# Fitting a Nanobody to the Helical Face of an HPt Domain

The surface in question is a patch of helices with a greasy center and a polar rim. Phe24, Ile28, Leu31, Phe32 and Ile68 supply most of the grease, with Val18 toward one end. His60, Lys61, Ser64, Ser65 and Gln35 offer charge and hydrogen bonds around it. The patch belongs to an HPt domain-containing protein from the Bacteroidota/Chlorobiota group. HPt domains typically relay phosphate groups in bacterial signaling.

Target: MKTPYNYKFINTEYLYGVSENNDFLKKIFSLFKEQVQTLKKELPEFLNTKNYEDLAELIHKAKSSISIFGMTEQAESLKLLEKDIRNSLNPETYKDRIFDFISDCENAVSEIKILENTLS

The binder is a nanobody, a single antibody domain that grips with three loops, CDR1 to CDR3. In the starting model, CDR2 does most of the work: Phe55 and Tyr57 cover the greasy center, while Asp56 forms a salt bridge with target Lys61. CDR3 lies near Tyr14, Gly17 and Val18, partly held by backbone hydrogen bonds.

Starting nanobody: QVQLVESGGGLVQAGGSLRLSCAVSGRTLSDYNMGWFRQAPGKEREFVAGILWAFDYTYVADSAKGRFTISRDNAKNSVYLQMDSLKPEDTALYYCAAVPAGRVRGAGSPSGYDYWGQGTQVTVSS

Predicted complex (target, then binder):
């Protein structure tokens, strides 16, 4: 069955290239959903406590995670944010960039749930 | 440039154990998804086990489930394959492989990995 929806956040062609095994993909979807809950809690926490080393590490991990879903624009944004944080540049911009990213992750999770329902 | 060096192969009797190591140099382990593959004479290279950096998620081929475990040690910048209950059918040249952490394509396929070691021979005698 074709997917009738125009996915805006995840790249379904990329995802279909990740694995032939739907059980593997469903496991990856589950792991990402869990990670987004962690990101929603810990990214603001590290930002608010100015724990920039842990913040940069979490962003690095998140960049790798969203790349699995072909979220290329978001991955590039995180690459630049990570670089700024590690070099102590533009700290007044971190909050908006982090919350925009969290919003994109929540939208990606919603799309993953739609895609997951199309897998047999 | 990333380099991968396997070690720990050898001759072992059926039912025995071996631990393979893959030392990663030139780059940090946190930049890569890692896999173990093997190739027996006259056969195509096949997936054995893999680990996804992003989720700390390990997965193994059906032929290795319950017998083989993949792990990593970030401090030593190394990946391991613990092989237990070895069978003559496990005889092969074992390869460590790597691909940048953001590019998971053809998971469980040799085409999904960019960098390869030279391999370490495992021979299981009956």
């Amino acid at each position: 069955m074709k997917t009738p929806y125009n996915y805006k956040f995840i790249n379904t062609e990329y995802l279909y290239g990740v694995s032939e095994n739907n059980d593997f993909l469903k496991k990856i979807f589950s792991l990402f959903k869990e990670q987004v809950q962690t990101l929603k809690k810990e990214l603001p926490e590290f930002l608010n406590t100015k724990n920039y080393e842990d913040l940069a590490e979490l962003i690095h991990k998140a960049k790798s995670s969203i790349s699995i879903f072909g979220m290329t624009e978001q991955a590039e944004s995180l690459k630049l944010l990570e670089k700024d944080i590690r070099n102590s540049l533009n700290p007044e911009t971190y909050k908006d960039r982090i919350f925009d990213f969290i919003s994109d992750c929540e939208n990606a999770v919603s799309e993953i749930k739609i895609l997951e329902n199309t897998l047999s | 440039q990333v380099q991968l060096v396997e070690s720990g192969g050898g001759l072992v009797q059926a039912g025995g154990s071996l631990r393979l190591s893959c030392a990663v140099s030139g780059r940090t382990l946190s930049d890569y998804n890692m896999g173990w593959f093997r190739q027996a004479p006259g056969k195509e290279r096949e997936f054995v086990a893999g680990i996804l950096w992003a989720f700390d998620y390990t997965y193994v081929a059906d032929s290795a489930k319950g017998r083989f475990t993949i792990s990593r040690d970030n401090a030593k910048n190394s990946v391991y394959l613990q092989m237990d209950s070895l069978k003559p059918e496990d005889t092969a040249l074992y390869y460590c492989a790597a691909v940048p952490a953001g590019r998971v394509r053809g998971a469980g396929s040799p085409s999904g990995y960019d960098y390869w070691g030279q391999g370490t021979q495992v021979t299981v005698s009956s």

Residues are numbered sequentially along each chain, not by an antibody scheme. Structures and outcomes alike are computed: each result is a predicted shift in binding, not a measured one, and whether any of these designs binds in reality is unknown. Each variant is compared with the incumbent, the best design so far.

## 1. p.Ala101Val/p.Val104Gly

Both mutations were in CDR3. Ala101 only grazed target Ser64, whereas Val104 packed against Val18 and Ile68 and made a backbone hydrogen bond to Tyr14.

Predicted affinity decreased sharply, and the incumbent stayed. The model gave no reliable placement for either new residue. Glycine has no side chain to replace valine's greasy contact, which may have contributed, but the two mutations were not separated.

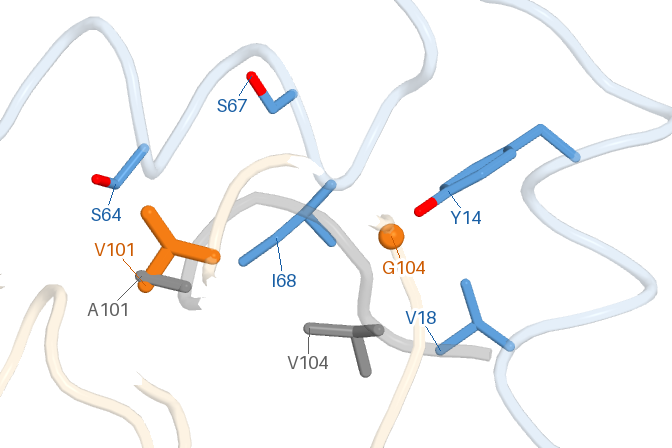
p.Val104Gly and p.Ala101Val laid onto the earlier design's pose, with the old side chains in gray, the new in orange and target residues Tyr14, Val18, Ser64, Ser67 and Ile68 in blue. Each close-up shows one of several predicted models, with close polar atoms joined by dashes; the description keeps to bonds found in a majority of the models.

## 2. p.Trp53His/p.Ala107Trp

Trp53, in CDR2, packed on target His60. Ala107, in CDR3, touched Phe24 and shared a backbone-to-backbone hydrogen bond with Val18.

This variant also fell far behind in predicted affinity. His53 gave up His60 for a hydrogen bond to Ser64, and Trp107 packed on Val18 and Phe24 without the old backbone bond. Nearby, Tyr59 lost its contact with Phe24. The bulk of Trp107 may have disturbed the fit, though His53 could equally be to blame.

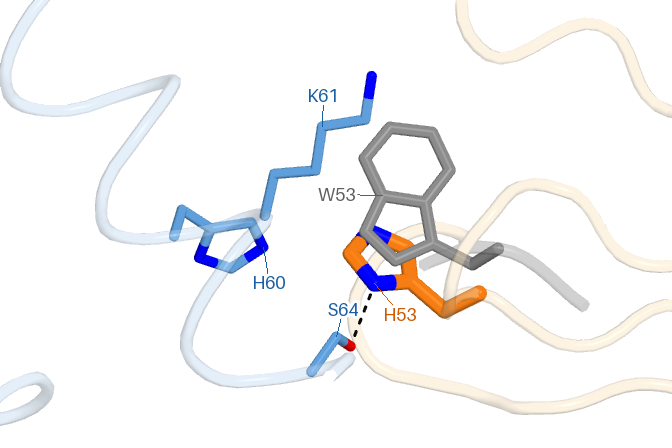
p.Trp53His beside target residues His60, Lys61 and Ser64.

## 3. p.Phe55Lys

Phe55 sat in the middle of CDR2's contact, packed against target Ile28, Leu31, Phe32, Gln35, Ser65 and Ile68. The mutation put a positively charged chain there.

Predicted affinity dropped steeply, and the model could not place Lys55 with confidence. The likely reason is that a charge is costly to bury among greasy side chains.

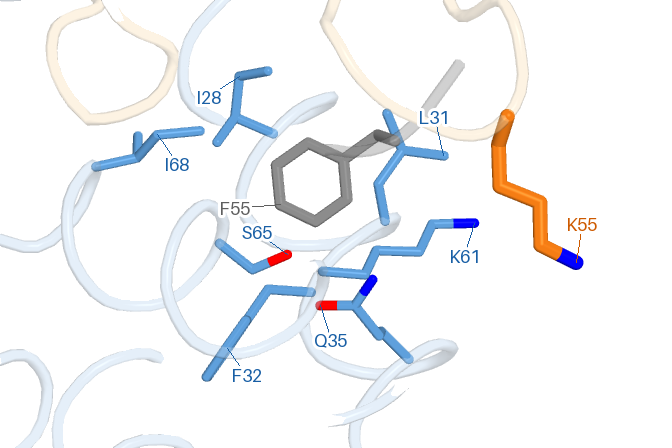
p.Phe55Lys laid onto the earlier design's pose, near target residues Ile28, Leu31, Phe32, Gln35, Lys61, Ser65 and Ile68.

## 4. p.Leu52Glu

Leu52, at the start of the CDR2 contact, made only slight contact with target Phe24 and Ile28. The mutation replaced a greasy side chain with a negatively charged one.

The result was a large predicted loss, again with no dependable pose for the new residue. Even at a lightly used position, a charge facing Phe24 and Ile28 probably suits the surroundings poorly.

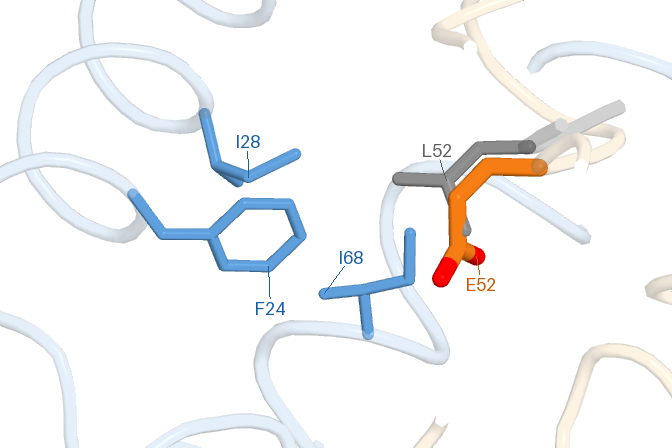
p.Leu52Glu near target residues Phe24, Ile28 and Ile68.

## 5. p.Trp53Tyr

Here Trp53, still packed on target His60, became tyrosine, which is smaller and carries a hydroxyl group.

Predicted affinity increased, and this variant became the incumbent, so Tyr53 was carried forward. Tyr53 packed on His60, Lys61 and Ser64, and its backbone gained a hydrogen bond to Lys61. The binder's Asp31 also picked up a hydrogen bond to His60. A smaller aromatic ring with some polarity seems to suit this mixed rim better.

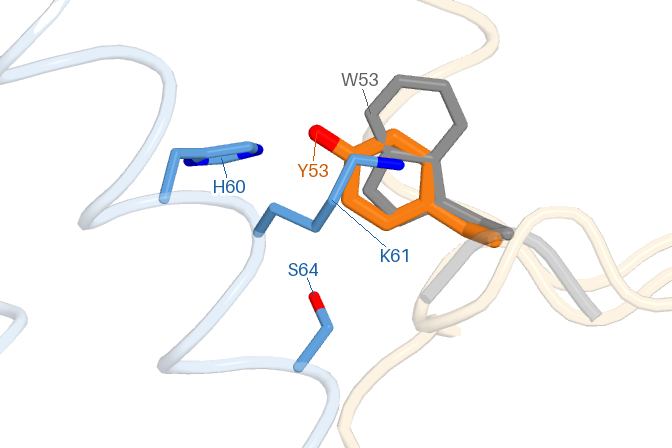
p.Trp53Tyr beside target residues His60, Lys61 and Ser64.

## 6. p.Val104Trp

Val104 returned to the test, this time exchanged for the largest side chain. It still packed on target Val18 and Ile68, with its backbone bonded to Tyr14.

Predicted affinity decreased, though not drastically, and valine stayed. Trp104 kept the Tyr14 bond and Val18 but exchanged Ile68 for Phe24. Ser30 gained a hydrogen bond to His60, while backbone bonds from Tyr53 to Lys61 and Ala54 to Ser65 disappeared. Tryptophan was probably too bulky to fit without shifting its neighbors.

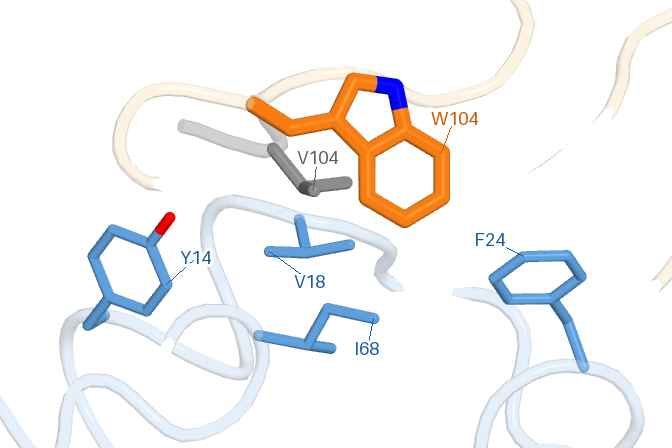
p.Val104Trp among target residues Tyr14, Val18, Phe24 and Ile68.

## 7. p.Tyr57Arg

Tyr57, in CDR2, lay across target Phe24, Lys27, Ile28 and Leu31. The mutation replaced its ring with a long, positively charged chain.

The predicted loss was large. Of the four contacts, Arg57 kept only Leu31. Arginine brings positive charge close to Lys27 and lacks the ring that covered the greasy residues, a plausible cause of the decline.

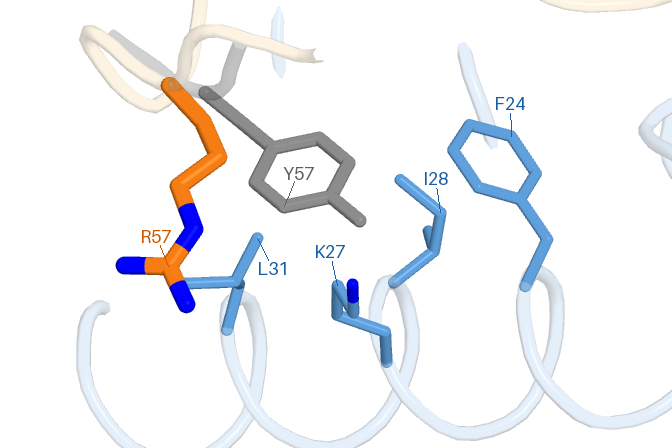
p.Tyr57Arg over target residues Phe24, Lys27, Ile28 and Leu31.

## 8. p.Phe55Met/p.Tyr59Trp

This variant kept position 55 greasy but removed its ring, and enlarged the ring at position 59, where Tyr59 packed on target Phe24.

It scored below the incumbent in predicted affinity, by a moderate margin. Met55 still reached Ile28, Leu31, Phe32 and Ser65 and added Phe69, but lost Gln35 and Ile68. Trp59 stayed on Phe24. Methionine may fill the space less well than phenylalanine, but the pairing leaves the cause open.

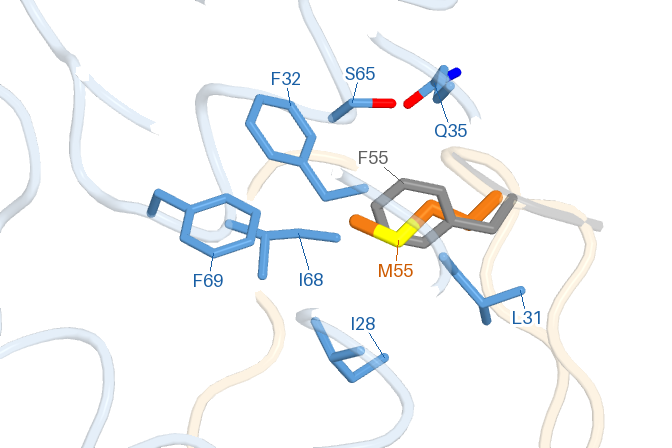
p.Phe55Met near target residues Ile28, Leu31, Phe32, Gln35, Ser65, Ile68 and Phe69.

## 9. p.Asp31Glu/p.Arg105Tyr

Asp31, in CDR1, held a hydrogen bond to target His60. Arg105, in CDR3, skimmed Gly17 and Val18.

Predicted affinity decreased, and neither mutation was kept. Glu31 had no steady contact with the target, while Tyr105 packed on Gly17. Glutamate has the same charge as aspartate but is one carbon longer, so the lost bond may reflect length. How much each mutation contributed is unresolved.

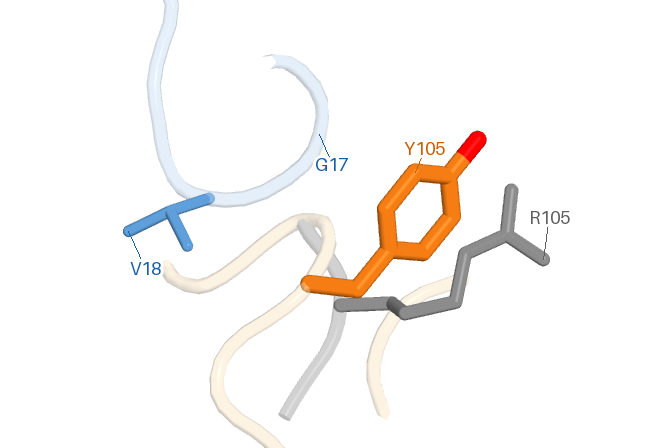
p.Arg105Tyr beside target residues Gly17 and Val18.

## 10. p.Tyr53Lys/p.Tyr59Trp

Tyr53 was now packed on target His60, Lys61 and Ser64, and Tyr59 on Phe24. The variant placed lysine at the first position and tryptophan at the second.

The predicted setback was large. Lys53 touched only Ser64, Asp31 lost its bond to His60, and Ala54 lost contacts with Gln35 and Ser64. Trp59 still met Phe24. Lysine near the target's own Lys61 puts like charges together, a probable part of the problem.

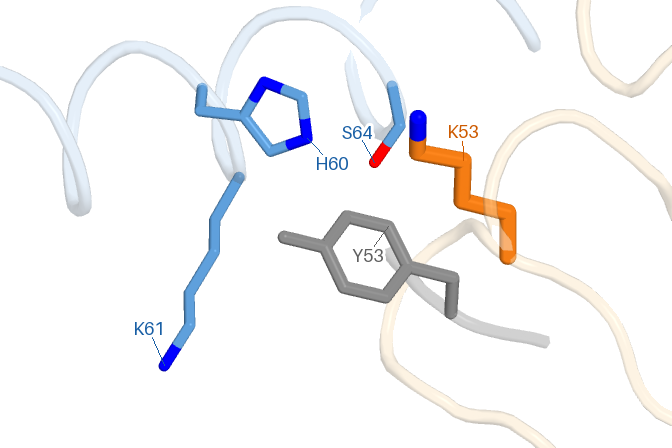
p.Tyr53Lys beside target residues His60, Lys61 and Ser64.

## 11. p.Tyr57Leu/p.Val104Ala

Both mutations trimmed greasy contacts: Tyr57 on target Phe24, Lys27, Ile28 and Leu31, and Val104 on Val18 and Ile68.

Predicted affinity fell sharply. Leu57 held on to Phe24 and Ile28 only, and Ala104 kept its backbone bond to Tyr14 but no packing. Asp31 also lost His60. Less covered surface is a reasonable explanation, shared between the two positions.

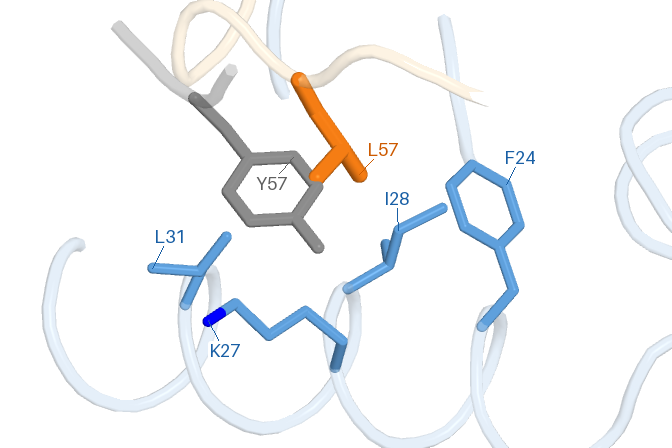
p.Tyr57Leu over target residues Phe24, Lys27, Ile28 and Leu31.

## 12. p.Phe55Ser

Phe55 still filled the space beside target Ile28, Leu31, Phe32, Gln35, Ser65 and Ile68. Serine is small and polar.

The variant was predicted to bind far more weakly, and its new residue had no trustworthy placement. Serine most likely leaves the greasy center uncovered.

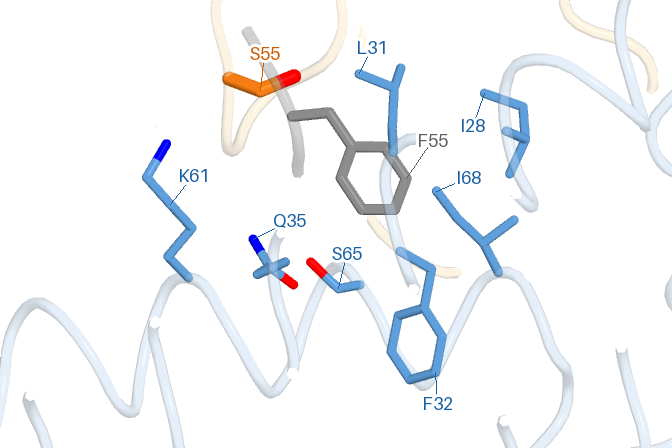
p.Phe55Ser laid onto the earlier design's pose, near target residues Ile28, Leu31, Phe32, Gln35, Lys61, Ser65 and Ile68.

## 13. p.Ala54Asn/p.Tyr57Phe

Ala54 packed on target Ser64 and Ser65, with backbone hydrogen bonds to Gln35 and Ser65. Tyr57 covered its usual four residues, and the mutation to phenylalanine removed only its hydroxyl.

Predicted affinity decreased sharply. Phe57 retained all four contacts. Asn54 touched Ser64, Ser65 and Ile68 but lost both backbone bonds. The larger, polar asparagine may have disturbed a tight spot, yet the contacts cannot rule out a cost from losing the hydroxyl.

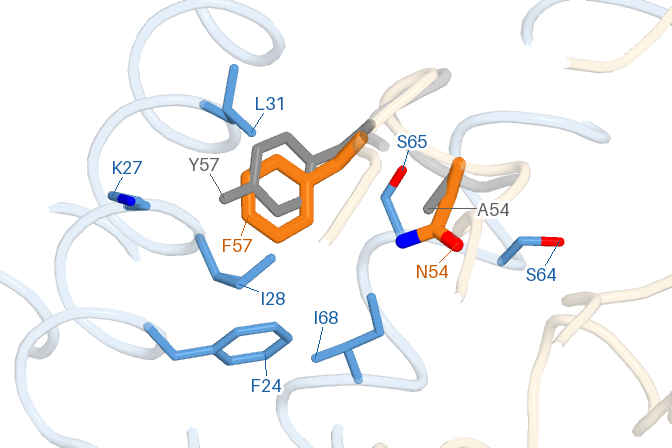
p.Ala54Asn and p.Tyr57Phe with target residues Phe24, Lys27, Ile28, Leu31, Ser64, Ser65 and Ile68.

## 14. p.Tyr59Ser/p.Gly102Asn

Tyr59 packed on target Phe24, and Gly102, in CDR3, made a backbone hydrogen bond to Tyr14.

Another large predicted loss followed. Asn102 kept the Tyr14 bond, but Ser59 had no steady contact, and Ala54 lost its backbone bonds to Gln35 and Ser65. Losing the aromatic ring beside Phe24 probably hurt, though asparagine's share is unknown.

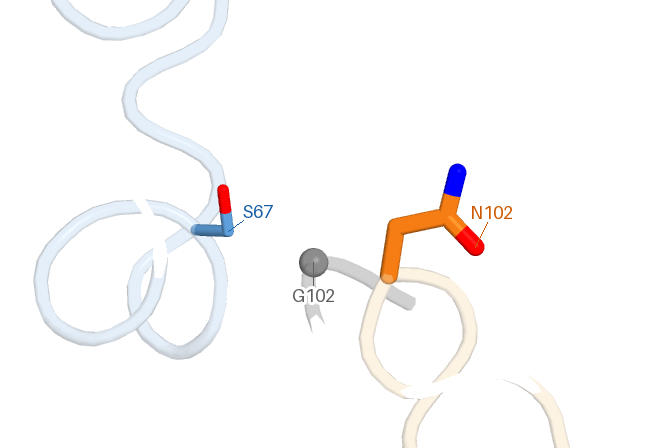
p.Gly102Asn near target residue Ser67.

## 15. p.Leu52Phe/p.Gly106Lys

Leu52 still brushed target Phe24 and Ile28. Gly106, in CDR3, made backbone-to-backbone hydrogen bonds with Gly17 and Val18.

Predicted affinity fell by a wide margin. Phe52 packed on Phe24, Ile28 and Ile68, more than leucine had managed, but Lys106 kept only the Gly17 bond, and Ala54 lost both of its own. Extra contact at one position did not rescue the whole; glycine's small size may matter at 106.

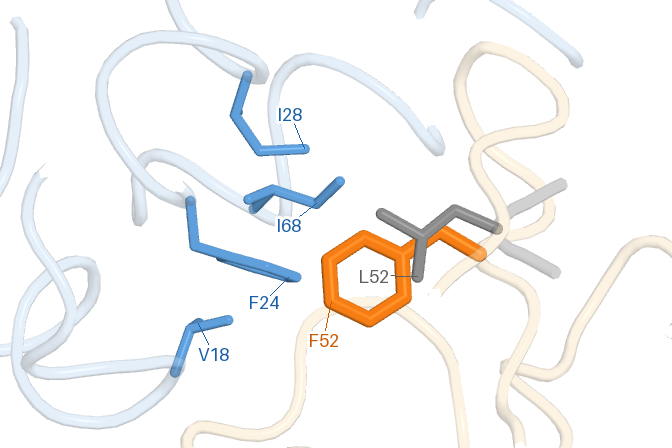
p.Leu52Phe among target residues Val18, Phe24, Ile28 and Ile68.

## 16. p.Arg105Lys/p.Gly108His

Arg105 skimmed target Gly17 and Val18, and Gly108, also in CDR3, had no steady contact.

Predicted affinity increased, making this the incumbent, with Lys105 and His108 joining Tyr53. Lys105 packed on Gly17 and Val18, and His108 on Phe24. Leu52 now packed on Ile28, although Ala54 lost its backbone bond to Ser65. An aromatic ring meeting Phe24 is a sensible source of gain, but the two mutations were never tested apart.

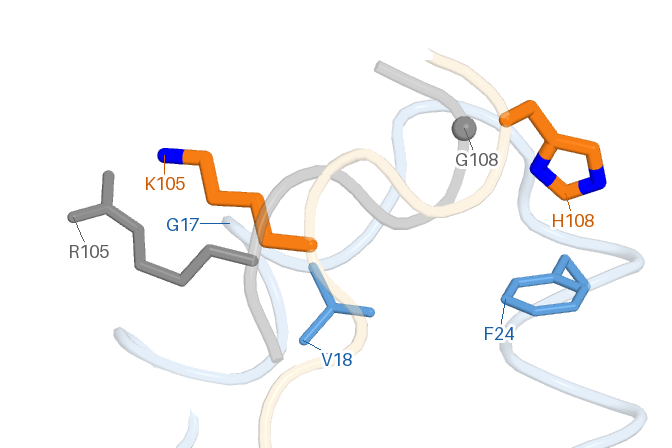
p.Arg105Lys and p.Gly108His beside target residues Gly17, Val18 and Phe24.

## 17. p.Asp31Tyr

Asp31 once more held its hydrogen bond to target His60. The mutation exchanged a small charged residue for a large aromatic one.

Predicted affinity decreased, so aspartate remained. Tyr31 packed on His60 instead of bonding to it. Some CDR3 backbone bonds were gained, but Lys105 lost its packing on Gly17 and Val18. The larger side chain may have nudged the binder out of its preferred position.

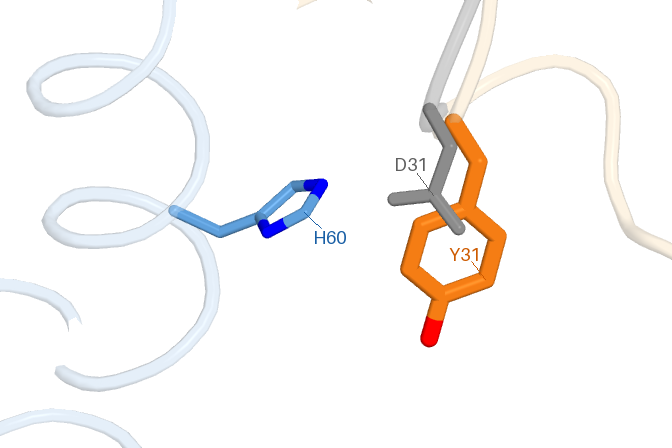
p.Asp31Tyr beside target residue His60.

## 18. p.Leu52Ile/p.Val104Ile

Leu52 packed on target Ile28, and Val104 on Val18 and Ile68. Both mutations kept the side chains greasy: one changed its shape, the other added a carbon.

Predicted affinity increased, and both were carried forward. Ile52 moved its contact to Phe24. Ile104 packed on Val18, Phe24, Ile28 and Ile68, with a backbone bond to Tyr14. The slightly larger side chain at 104 probably fills its space better, though the pair was tested only together.

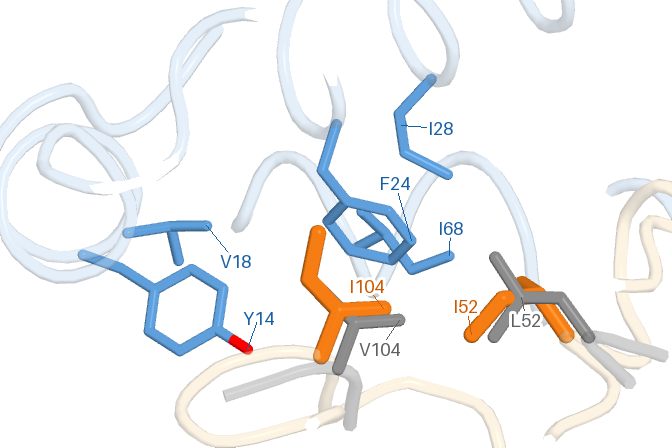
p.Val104Ile and p.Leu52Ile among target residues Tyr14, Val18, Phe24, Ile28 and Ile68.

## The design that came out ahead

The last variant is the overall best, with a large predicted improvement over the start. It carries p.Leu52Ile/p.Trp53Tyr/p.Val104Ile/p.Arg105Lys/p.Gly108His.

Best design: QVQLVESGGGLVQAGGSLRLSCAVSGRTLSDYNMGWFRQAPGKEREFVAGIIYAFDYTYVADSAKGRFTISRDNAKNSVYLQMDSLKPEDTALYYCAAVPAGRIKGAHSPSGYDYWGQGTQVTVSS

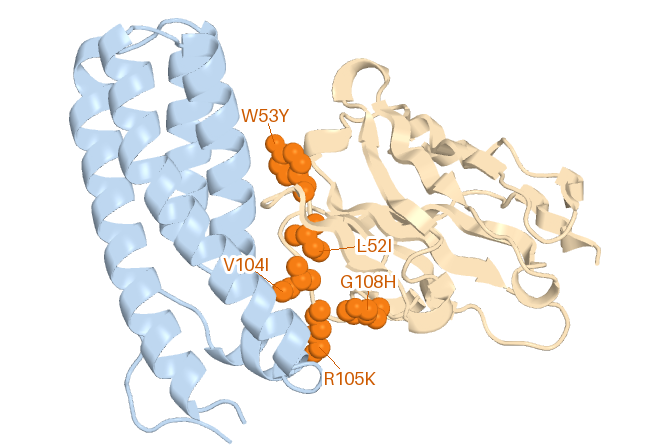
The whole complex, with the target in pale blue, the binder in pale orange and the side chains that differ from the start as orange spheres.

## What this target wants from a binder

The predictions favor a large aromatic side chain at the greasy center. Phe55 was best there: lysine and serine each cost a great deal alone, and methionine did worse alongside another change. Tyr57 also looks important. Arginine failed there by itself, while leucine and phenylalanine failed only in pairs, so the value of its hydroxyl is unsettled. Tyr59 is a good match for Phe24, but its replacements were never tested alone.

Around this center, size needs care. Position 104 favors a medium, greasy side chain: tryptophan did worse alone, glycine and alanine did worse in pairs, and isoleucine was part of a gain. Position 52 tolerates no negative charge in the predictions, and isoleucine there shares credit with Ile104.

At the polar rim, Tyr53 suits His60, Lys61 and Ser64, and Asp31 suits His60. Positive charge near Lys61 looks unwise, though lysine at 53 was tested only with a second mutation. Lys105 and His108 are favored as a pair. Small residues at 54 and 106 are the safer choice, on evidence from paired changes only.

Individual backbone hydrogen bonds are a weaker guide. The best design lacks several that the start had, including those from Gly106 to Gly17 and Val18. The predictions reward a well-filled greasy center and a matched polar rim more consistently than any single bond.